Scientist: A glutamate sits on a strand of Pseudomonas L-carnitine dehydrogenase, flanked by a phenylalanine and a threonine. That strand and the nearby helices form our nanobody's site.

The target is: MNNLLMTFETPIIEDWIDYNGHLRDAFYFLLFSYATDALMDKIGLDEKSRAISGHTLYTLEAHINYLLEAKLDDVVQVRTQLIDRDYKRLHIVHHLYRPEASQLLAASEQLLMNIDQRAGRSAPFAAQSEQQVNDLYNLHQGLARPEWCSRKIQIRK

The starting nanobody is: EVQLVESGGGQVETGGSLRLSCQASGSTSSIVLMAWFRQRPGKEREFVATIIHSNGITTYGSSVKGRFTISRDNAKSTVYLQMNSLKPEDTAVYYCYAGAYYGNSWGQGTQVTVSS

A model of the two together, with the target as the first chain:
């Protein structure tokens, strides 16, 4: 995962633990949500830039595969891969790792949309963001597609 | 590349306070988070505190929550660790850490010694 963006890192804290002593399923998504904030900073949607452009990034769809548990005080890291994009959308995967053991804990495939908040609708990326998105895409397009992309929820026989 | 320099370590009595500083230089725009880790004698390095660049959210290891506070001064590219109510078990080498989009950086470490 050397070319993937490191977008979040945290110890697992007590507030996120379920009755089994494991990271509760909803809080996996919280970590991915925080990782999206760092992605926004990377692609020209930081706080200052959003104030100028009026643009932001909304999550439209998300799918999560939960693979391994995380426990109190585990240090976990999110690495983000840009799978595809167009003039207003991103297709990404956030990967949650326990980096000490090189273990993948979860992966979330997401569709994100650039929104003009002043107009209340989707809009093309502003020029700065478009450039940053294209640079990231050029870096990531040669990487293997994650196993967890395009998975259907089903009982496999 | 990000370079990190810690300062503020030293010796203090039980119940006392110290403030550590860590100044970042180099490619600081690539920083996603800054953190403090520590390595106590005979123990593995453990997480102490983090502050996230994008949203300012802080998290703390369970052994220091309520006693330590991480903060930042973005204009100086500096983070601080305020350590209050120090105990002998807080004796460790404290390391500054920066997580960045394409790598991480560690400081050289600063010794904190809490005497009984």
């Amino acid at each position: 995962m050397n070319n993937l963006l490191m977008t979040f890192e945290t110890p697992i804290i007590e507030d996120w633990i379920d009755y089994n002593g494991h990271l509760r399923d909803a809080f996996y998504f919280l970590l991915f949500s925080y990782a999206t904030d760092a992605l926004m900073d990377k692609i020209g949607l930081d706080e200052k830039s959003r104030a100028i452009s009026g643009h932001t990034l909304y999550t439209l769809e998300a799918h999560i595969n939960y693979l391994l548990e995380a426990k109190l005080d585990d240090v976990v890291q999110v690495r983000t891969q840009l799978i595809d994009r167009d003039y207003k959308r991103l297709h990404i995967v956030h990967h949650l790792y326990r980096p000490e053991a090189s273990q993948l804990l979860a992966a979330s495939e997401q569709l994100l949309m650039n929104i003009d908040q002043r107009a209340g609708r989707s809009a093309p990326f502003a020029a700065q963001s478009e450039q940053q998105v294209n640079d990231l895409y050029n870096l990531h397009q040669g990487l293997a597609r994650p196993e967890w992309c395009s998975r259907k929820i089903q009982i496999r026989k | 590349e990000v370079q990190l320099v810690e300062s503020g370590g030293g010796q203090v009595e039980t119940g006392g306070s110290l403030r550590l500083s860590c100044q970042a230089s180099g490619s600081t725009s690539s920083i996603v988070l800054m953190a403090w880790f520590r390595q106590r004698p005979g123990k593995e390095r453990e997480f102490v505190a983090t502050i996230i660049h994008s949203n300012g959210i802080t998290t703390y290891g369970s052994s220091v929550k309520g006693r330590f506070t991480i903060s930042r001064d973005n204009a100086k590219s500096t983070v601080y660790l305020q350590m209050n109510s120090l105990k002998p078990e807080d004796t460790a080498v404290y390391y500054c850490y920066a997580g960045a989009y394409y790598g991480n950086s560690w400081g050289q470490g600063t010794q904190v010694t809490v005497s009984s």

Colleague: Numbering runs sequentially along each chain, with no antibody scheme. Every structure and binding effect here is predicted, not measured.

Scientist: In the binder's CDR3, take Ala100 to Leu with Tyr101 to Thr. Ala100 grazes target Met6. Tyr101 packs against Leu5, Ala38 and Lys42, and hydrogen-bonds to the backbones of Met6, Ala38 and Lys42.

Colleague: Predicted binding is far weaker than at the start, with no reliable pose. Threonine probably cannot span strand and helix as tyrosine does, though two swaps cloud the cause.

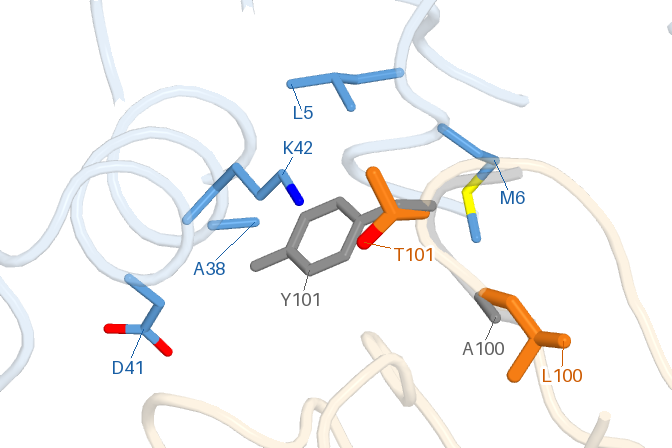
Tyr101 to Thr and Ala100 to Leu, overlaid on the earlier pose near Met6 and Lys42, with old side chains gray, new ones orange and target residues blue. In every panel, a dashed line is a polar contact in that particular model; some don't hold up in repeat predictions, and the text doesn't count them.

Scientist: What about Tyr97 to Leu with Tyr102 to Asp? In CDR3, Tyr97 packs and hydrogen-bonds with target Glu9, while Tyr102 touches Leu5 and Leu139.

Colleague: Very unfavourable: the modelled complex becomes uncertain. Leucine cannot hydrogen-bond to Glu9, and aspartate brings charge toward leucines. Either could hurt.

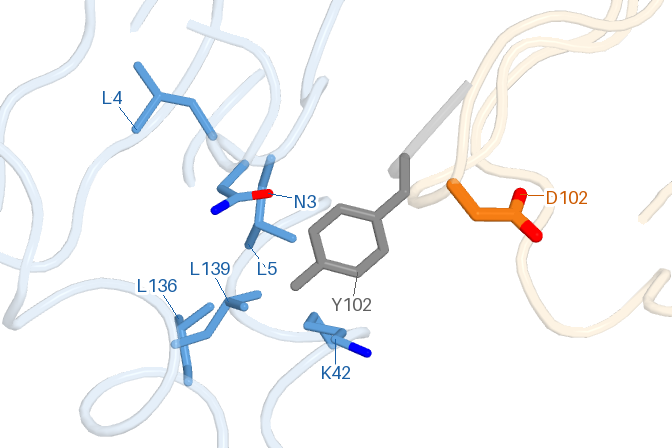
Tyr102 to Asp, overlaid near target Leu5 and Leu139.

Scientist: And Tyr102 to Gln alone, beside those leucines?

Colleague: Binding is likely much impaired, with no dependable placement. A polar amide may suit that greasy neighbourhood poorly.

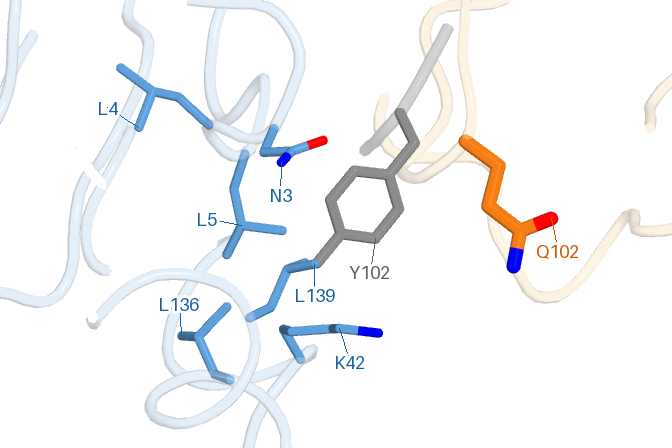
Tyr102 to Gln, overlaid near target Leu5 and Leu139.

Scientist: How does Tyr102 to Met look there?

Colleague: Promising: predicted binding improves, making this the best design so far. Met102 rests against target Asn3 instead of the leucines. A flexible, nonpolar chain may settle more easily, though that contact hardly explains the gain.

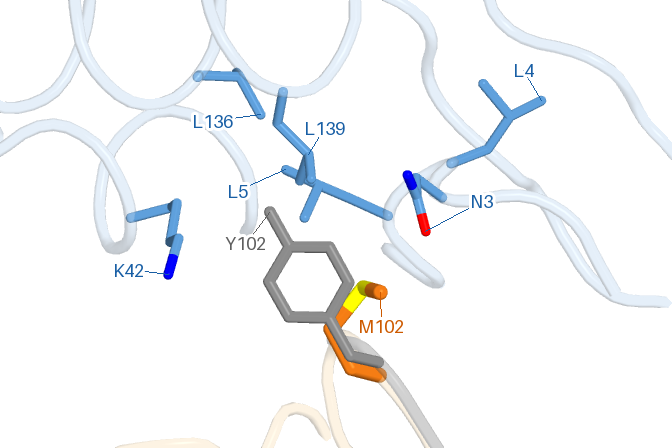
Tyr102 to Met near target Asn3, Leu5 and Leu139.

Scientist: With Met102 kept, consider Tyr97 to Val and Ala100 to Val, at the contacts with target Glu9 and Met6.

Colleague: It is predicted to bind far more weakly, and no clear pose emerges. Valine offers Glu9 no hydrogen bond, and branching at 100 could also interfere.

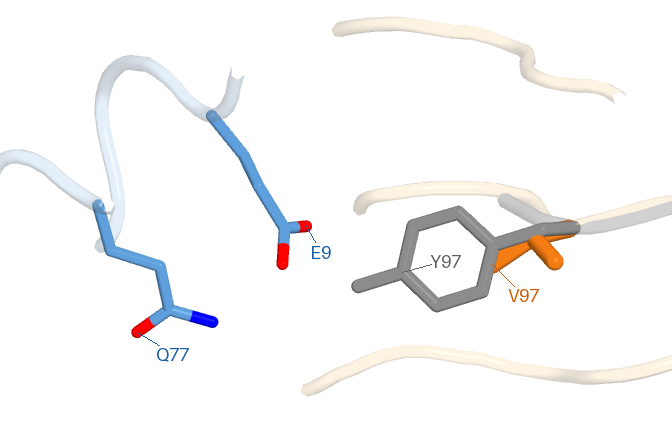
Tyr97 to Val, overlaid near target Glu9 and Gln77.

Scientist: Now Val32 to Ile, Ser54 to Lys and Asn55 to Ile. CDR1's Val32 packs on target Met6 and Thr7. In CDR2, Ser54 touches Asp37 and Asn55 hydrogen-bonds to it.

Colleague: Computed binding suffers badly, leaving no trustworthy pose. Losing the hydrogen bond or adding bulk could be responsible.

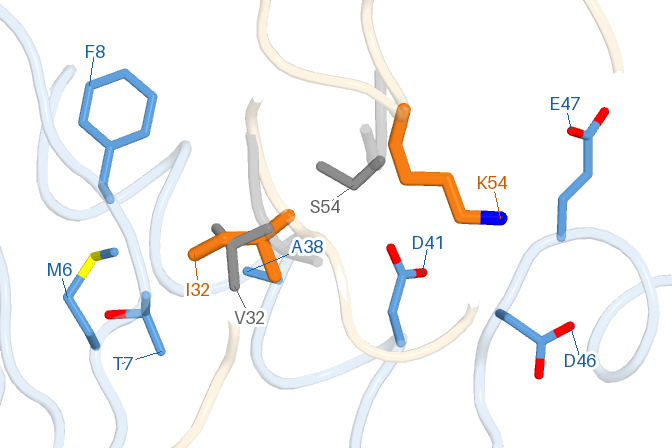
Val32 to Ile and Ser54 to Lys near target Met6, Thr7 and Asp41.

Scientist: What of Leu33 to Glu, Ile57 to Phe and Met102 to Arg? CDR1's Leu33 lies against target Phe8 and Glu9, CDR2's Ile57 against Tyr34, and Met102 against Asn3.

Colleague: Expect much poorer binding, with the placement unresolved. Glu33 could repel Glu9, although the other swaps may contribute.

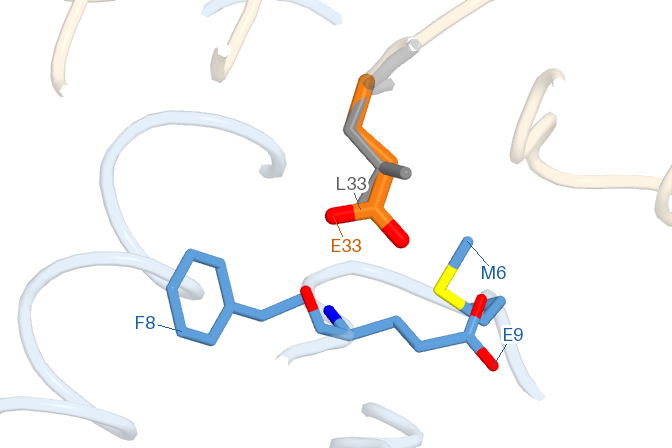
Leu33 to Glu, overlaid near target Phe8 and Glu9.

Scientist: How about His53 to Lys, Ser54 to Ala and Ala100 to Leu? CDR2's His53 skims target Asp41, Ser54 touches Asp37, and Ala100 brushes Met6.

Colleague: It looks promising: modelled binding improves, so all three join the best design so far. Lys53 finds no lasting partner, Ala54 still touches Asp37, and Leu100 only brushes Met6. Binder Ile52 gains packing on Tyr34. Lysine's charge may suit this acidic area, but no swap is isolated. Leu100 being tolerated here points to Thr101 as the earlier problem.

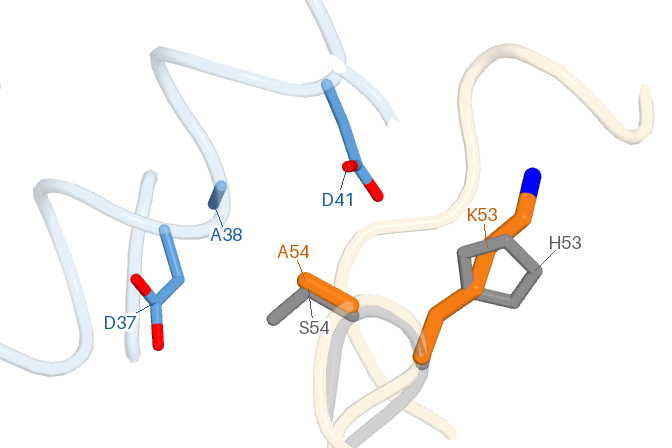
Ser54 to Ala and His53 to Lys near target Asp37 and Asp41.

Scientist: Next, Ile57 to Tyr with Gly99 to Val. Ile57 packs on target Tyr34, and CDR3's Gly99 just reaches Met6.

Colleague: Predicted binding is far weaker, without a credible pose. Either larger side chain might crowd the interface.

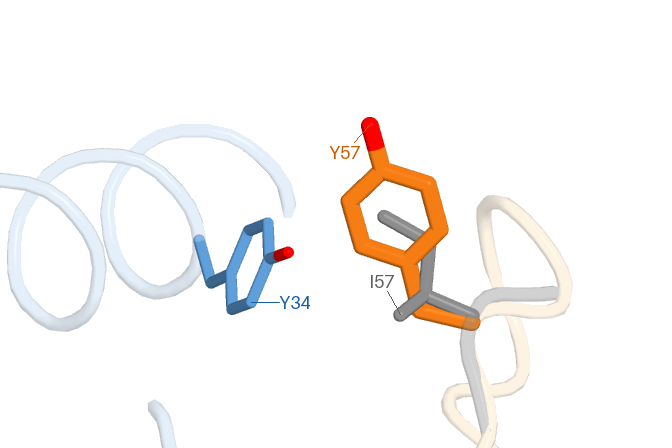
Ile57 to Tyr, overlaid near target Tyr34.

Scientist: And Asn55 to Phe with Thr59 to Asn, in CDR2? Asn55 hydrogen-bonds to target Asp37, and Thr59 currently touches Ile13.

Colleague: Unfavourable: computed binding declines. Phe55 packs against Tyr34 and Asp37, while Asn59 hydrogen-bonds to Thr10 and touches Pro11, Ile13 and Trp16. Binder Leu33 gains Met6, but Ile52 loses Tyr34. The added packing may not repay the lost hydrogen bond to Asp37.

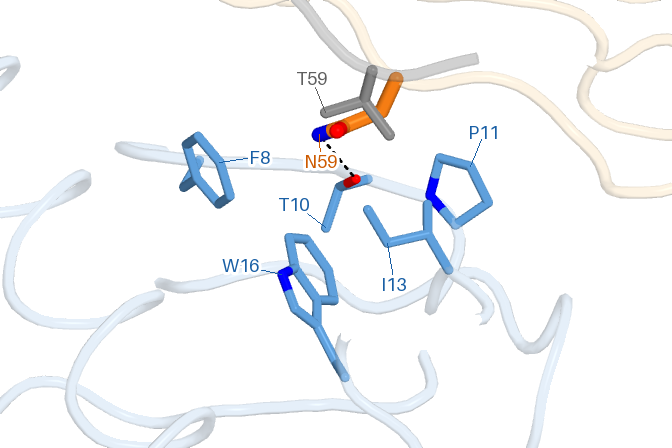
Thr59 to Asn near target Thr10, Pro11, Ile13 and Trp16.

Scientist: What about just Gly99 to Ala, at that faint contact with target Met6?

Colleague: Binding is likely severely impaired, and the pose becomes unreliable. One methyl group is enough, suggesting that this position lacks room or needs glycine's backbone freedom. That could explain the Val99 variant too.

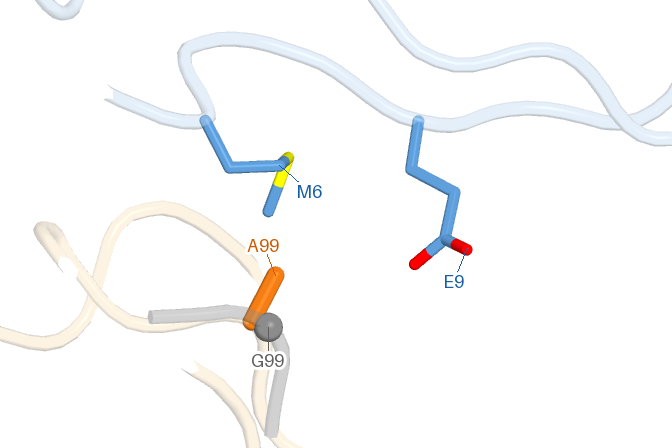
Gly99 to Ala, overlaid near target Met6 and Glu9.

Scientist: How do Leu33 to Asn and Tyr97 to Lys look? Leu33 packs on target Phe8 and Glu9, and Tyr97 hydrogen-bonds to Glu9.

Colleague: Good: predicted binding improves, and this becomes the best design so far. Asn33 hydrogen-bonds to Glu9, and Lys97 forms a salt bridge with it. The binder's framework Phe47 gains Glu9 and Thr59 gains Pro11, while Ile52 loses Tyr34. Together, an amide and a positive charge probably complement the carboxylate better.

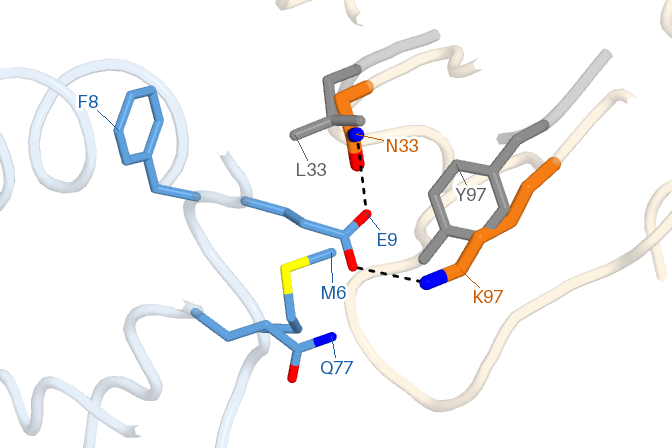
Leu33 to Asn and Tyr97 to Lys near target Phe8 and Glu9.

Scientist: From there, take Asn33 to Asp, Asn55 to Ile and Ile57 to Phe. The asparagines hydrogen-bond to target Glu9 and Asp37, and Ile57 touches Tyr34.

Colleague: It is modelled to bind far more weakly. Asp33 puts negative charge beside Glu9. Ile55 packs on Tyr34 and Asp37, and Phe57 on Trp16 and Tyr34. Binder Phe47 loses Glu9, and Tyr101 its bond to Lys42's backbone. Repulsion and lost hydrogen bonds plausibly outweigh the packing.

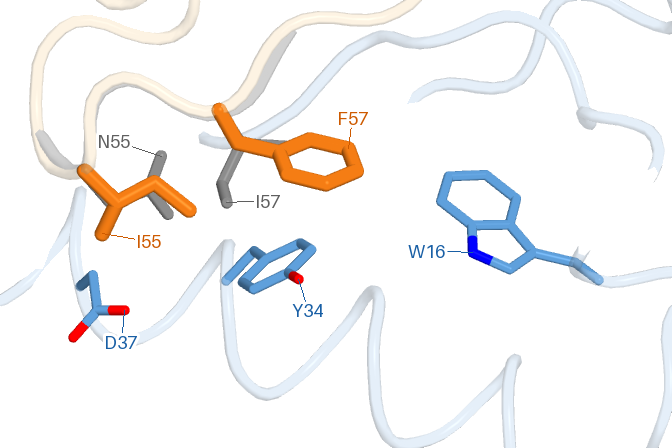
Asn55 to Ile and Ile57 to Phe near target Trp16, Tyr34 and Asp37.

Scientist: What of Val32 to Asp, Asn55 to Leu and Tyr101 to Phe? Val32 touches target Met6 and Thr7, Asn55 bonds to Asp37, and Tyr101 links Met6 to the helix at Ala38 and Lys42.

Colleague: Strongly unfavourable for predicted binding, with no convincing pose. Phenylalanine lacks the hydroxyl that probably bonds to the helix backbone, leucine cannot hydrogen-bond to Asp37, and aspartate charges a packing position. Any might matter.

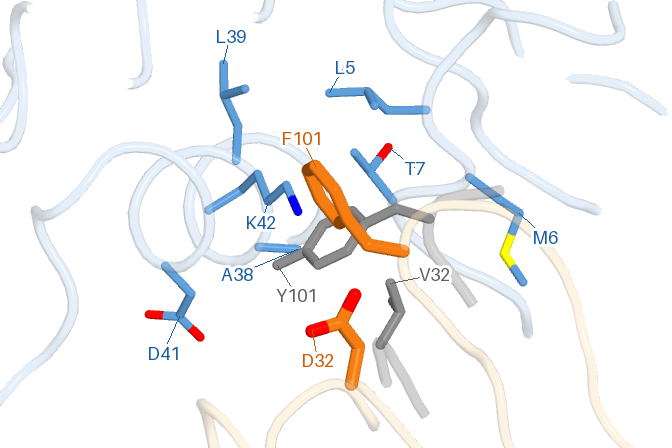
Tyr101 to Phe and Val32 to Asp near target Met6, Ala38 and Lys42.

Scientist: And Ile57 to Tyr with Leu100 to Gly? Ile57 meets target Tyr34, and Leu100 grazes Met6.

Colleague: Binding is likely impaired. Both contacts survive, but binder Val32 shifts from Met6 to Ala38, and Phe47 loses Glu9. Asn33 gains Phe8 and trades its Glu9 hydrogen bond for one to that residue's backbone. A bulkier 57 or looser CDR3 may shift the fit.

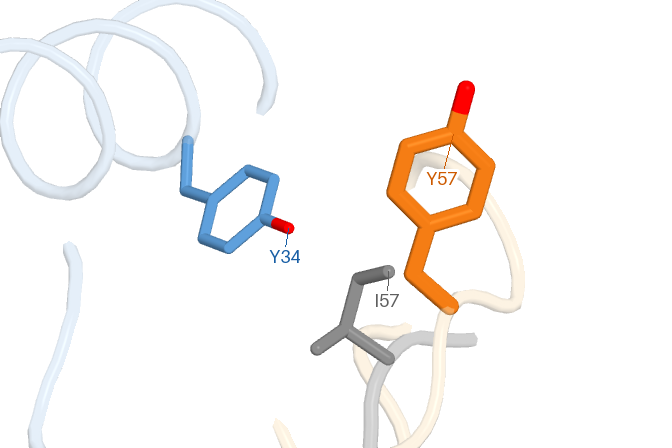
Ile57 to Tyr beside target Tyr34.

Scientist: Which design comes out best overall?

Colleague: The one carrying Asn33, Lys53, Ala54, Lys97, Leu100 and Met102. Its modelled interface is confident, and its predicted binding far exceeds the starting nanobody's.

Its sequence is: EVQLVESGGGQVETGGSLRLSCQASGSTSSIVNMAWFRQRPGKEREFVATIIKANGITTYGSSVKGRFTISRDNAKSTVYLQMNSLKPEDTAVYYCKAGLYMGNSWGQGTQVTVSS

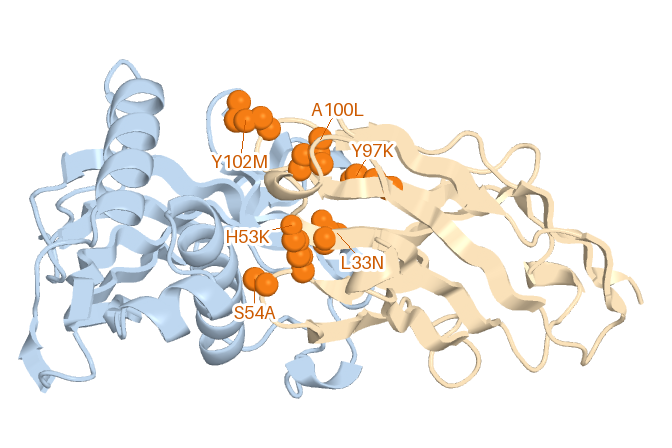
The final complex, with the target pale blue, the binder pale orange and the changed side chains as orange spheres.

Scientist: So what does this target want from a binder?

Colleague: The predictions favor polar partners for its acids: Asn33 and Lys97 for target Glu9, Asn55 for Asp37, and framework Ser62 for Asp73. They favor Tyr101 joining the target's Met6 strand to the helix, glycine at 99 and flexible, nonpolar methionine at 102. Binder Val32, Phe47, Ile52 and Ile57 supply hydrophobic packing, while Thr59 hydrogen-bonds to target Thr10.

They argue against side chains at 99 and polar ones at 102. Acids at 33, greasy replacements at 55 or 97, aromatics at 57 and changes to Tyr101 also look risky, though those appear only alongside other swaps.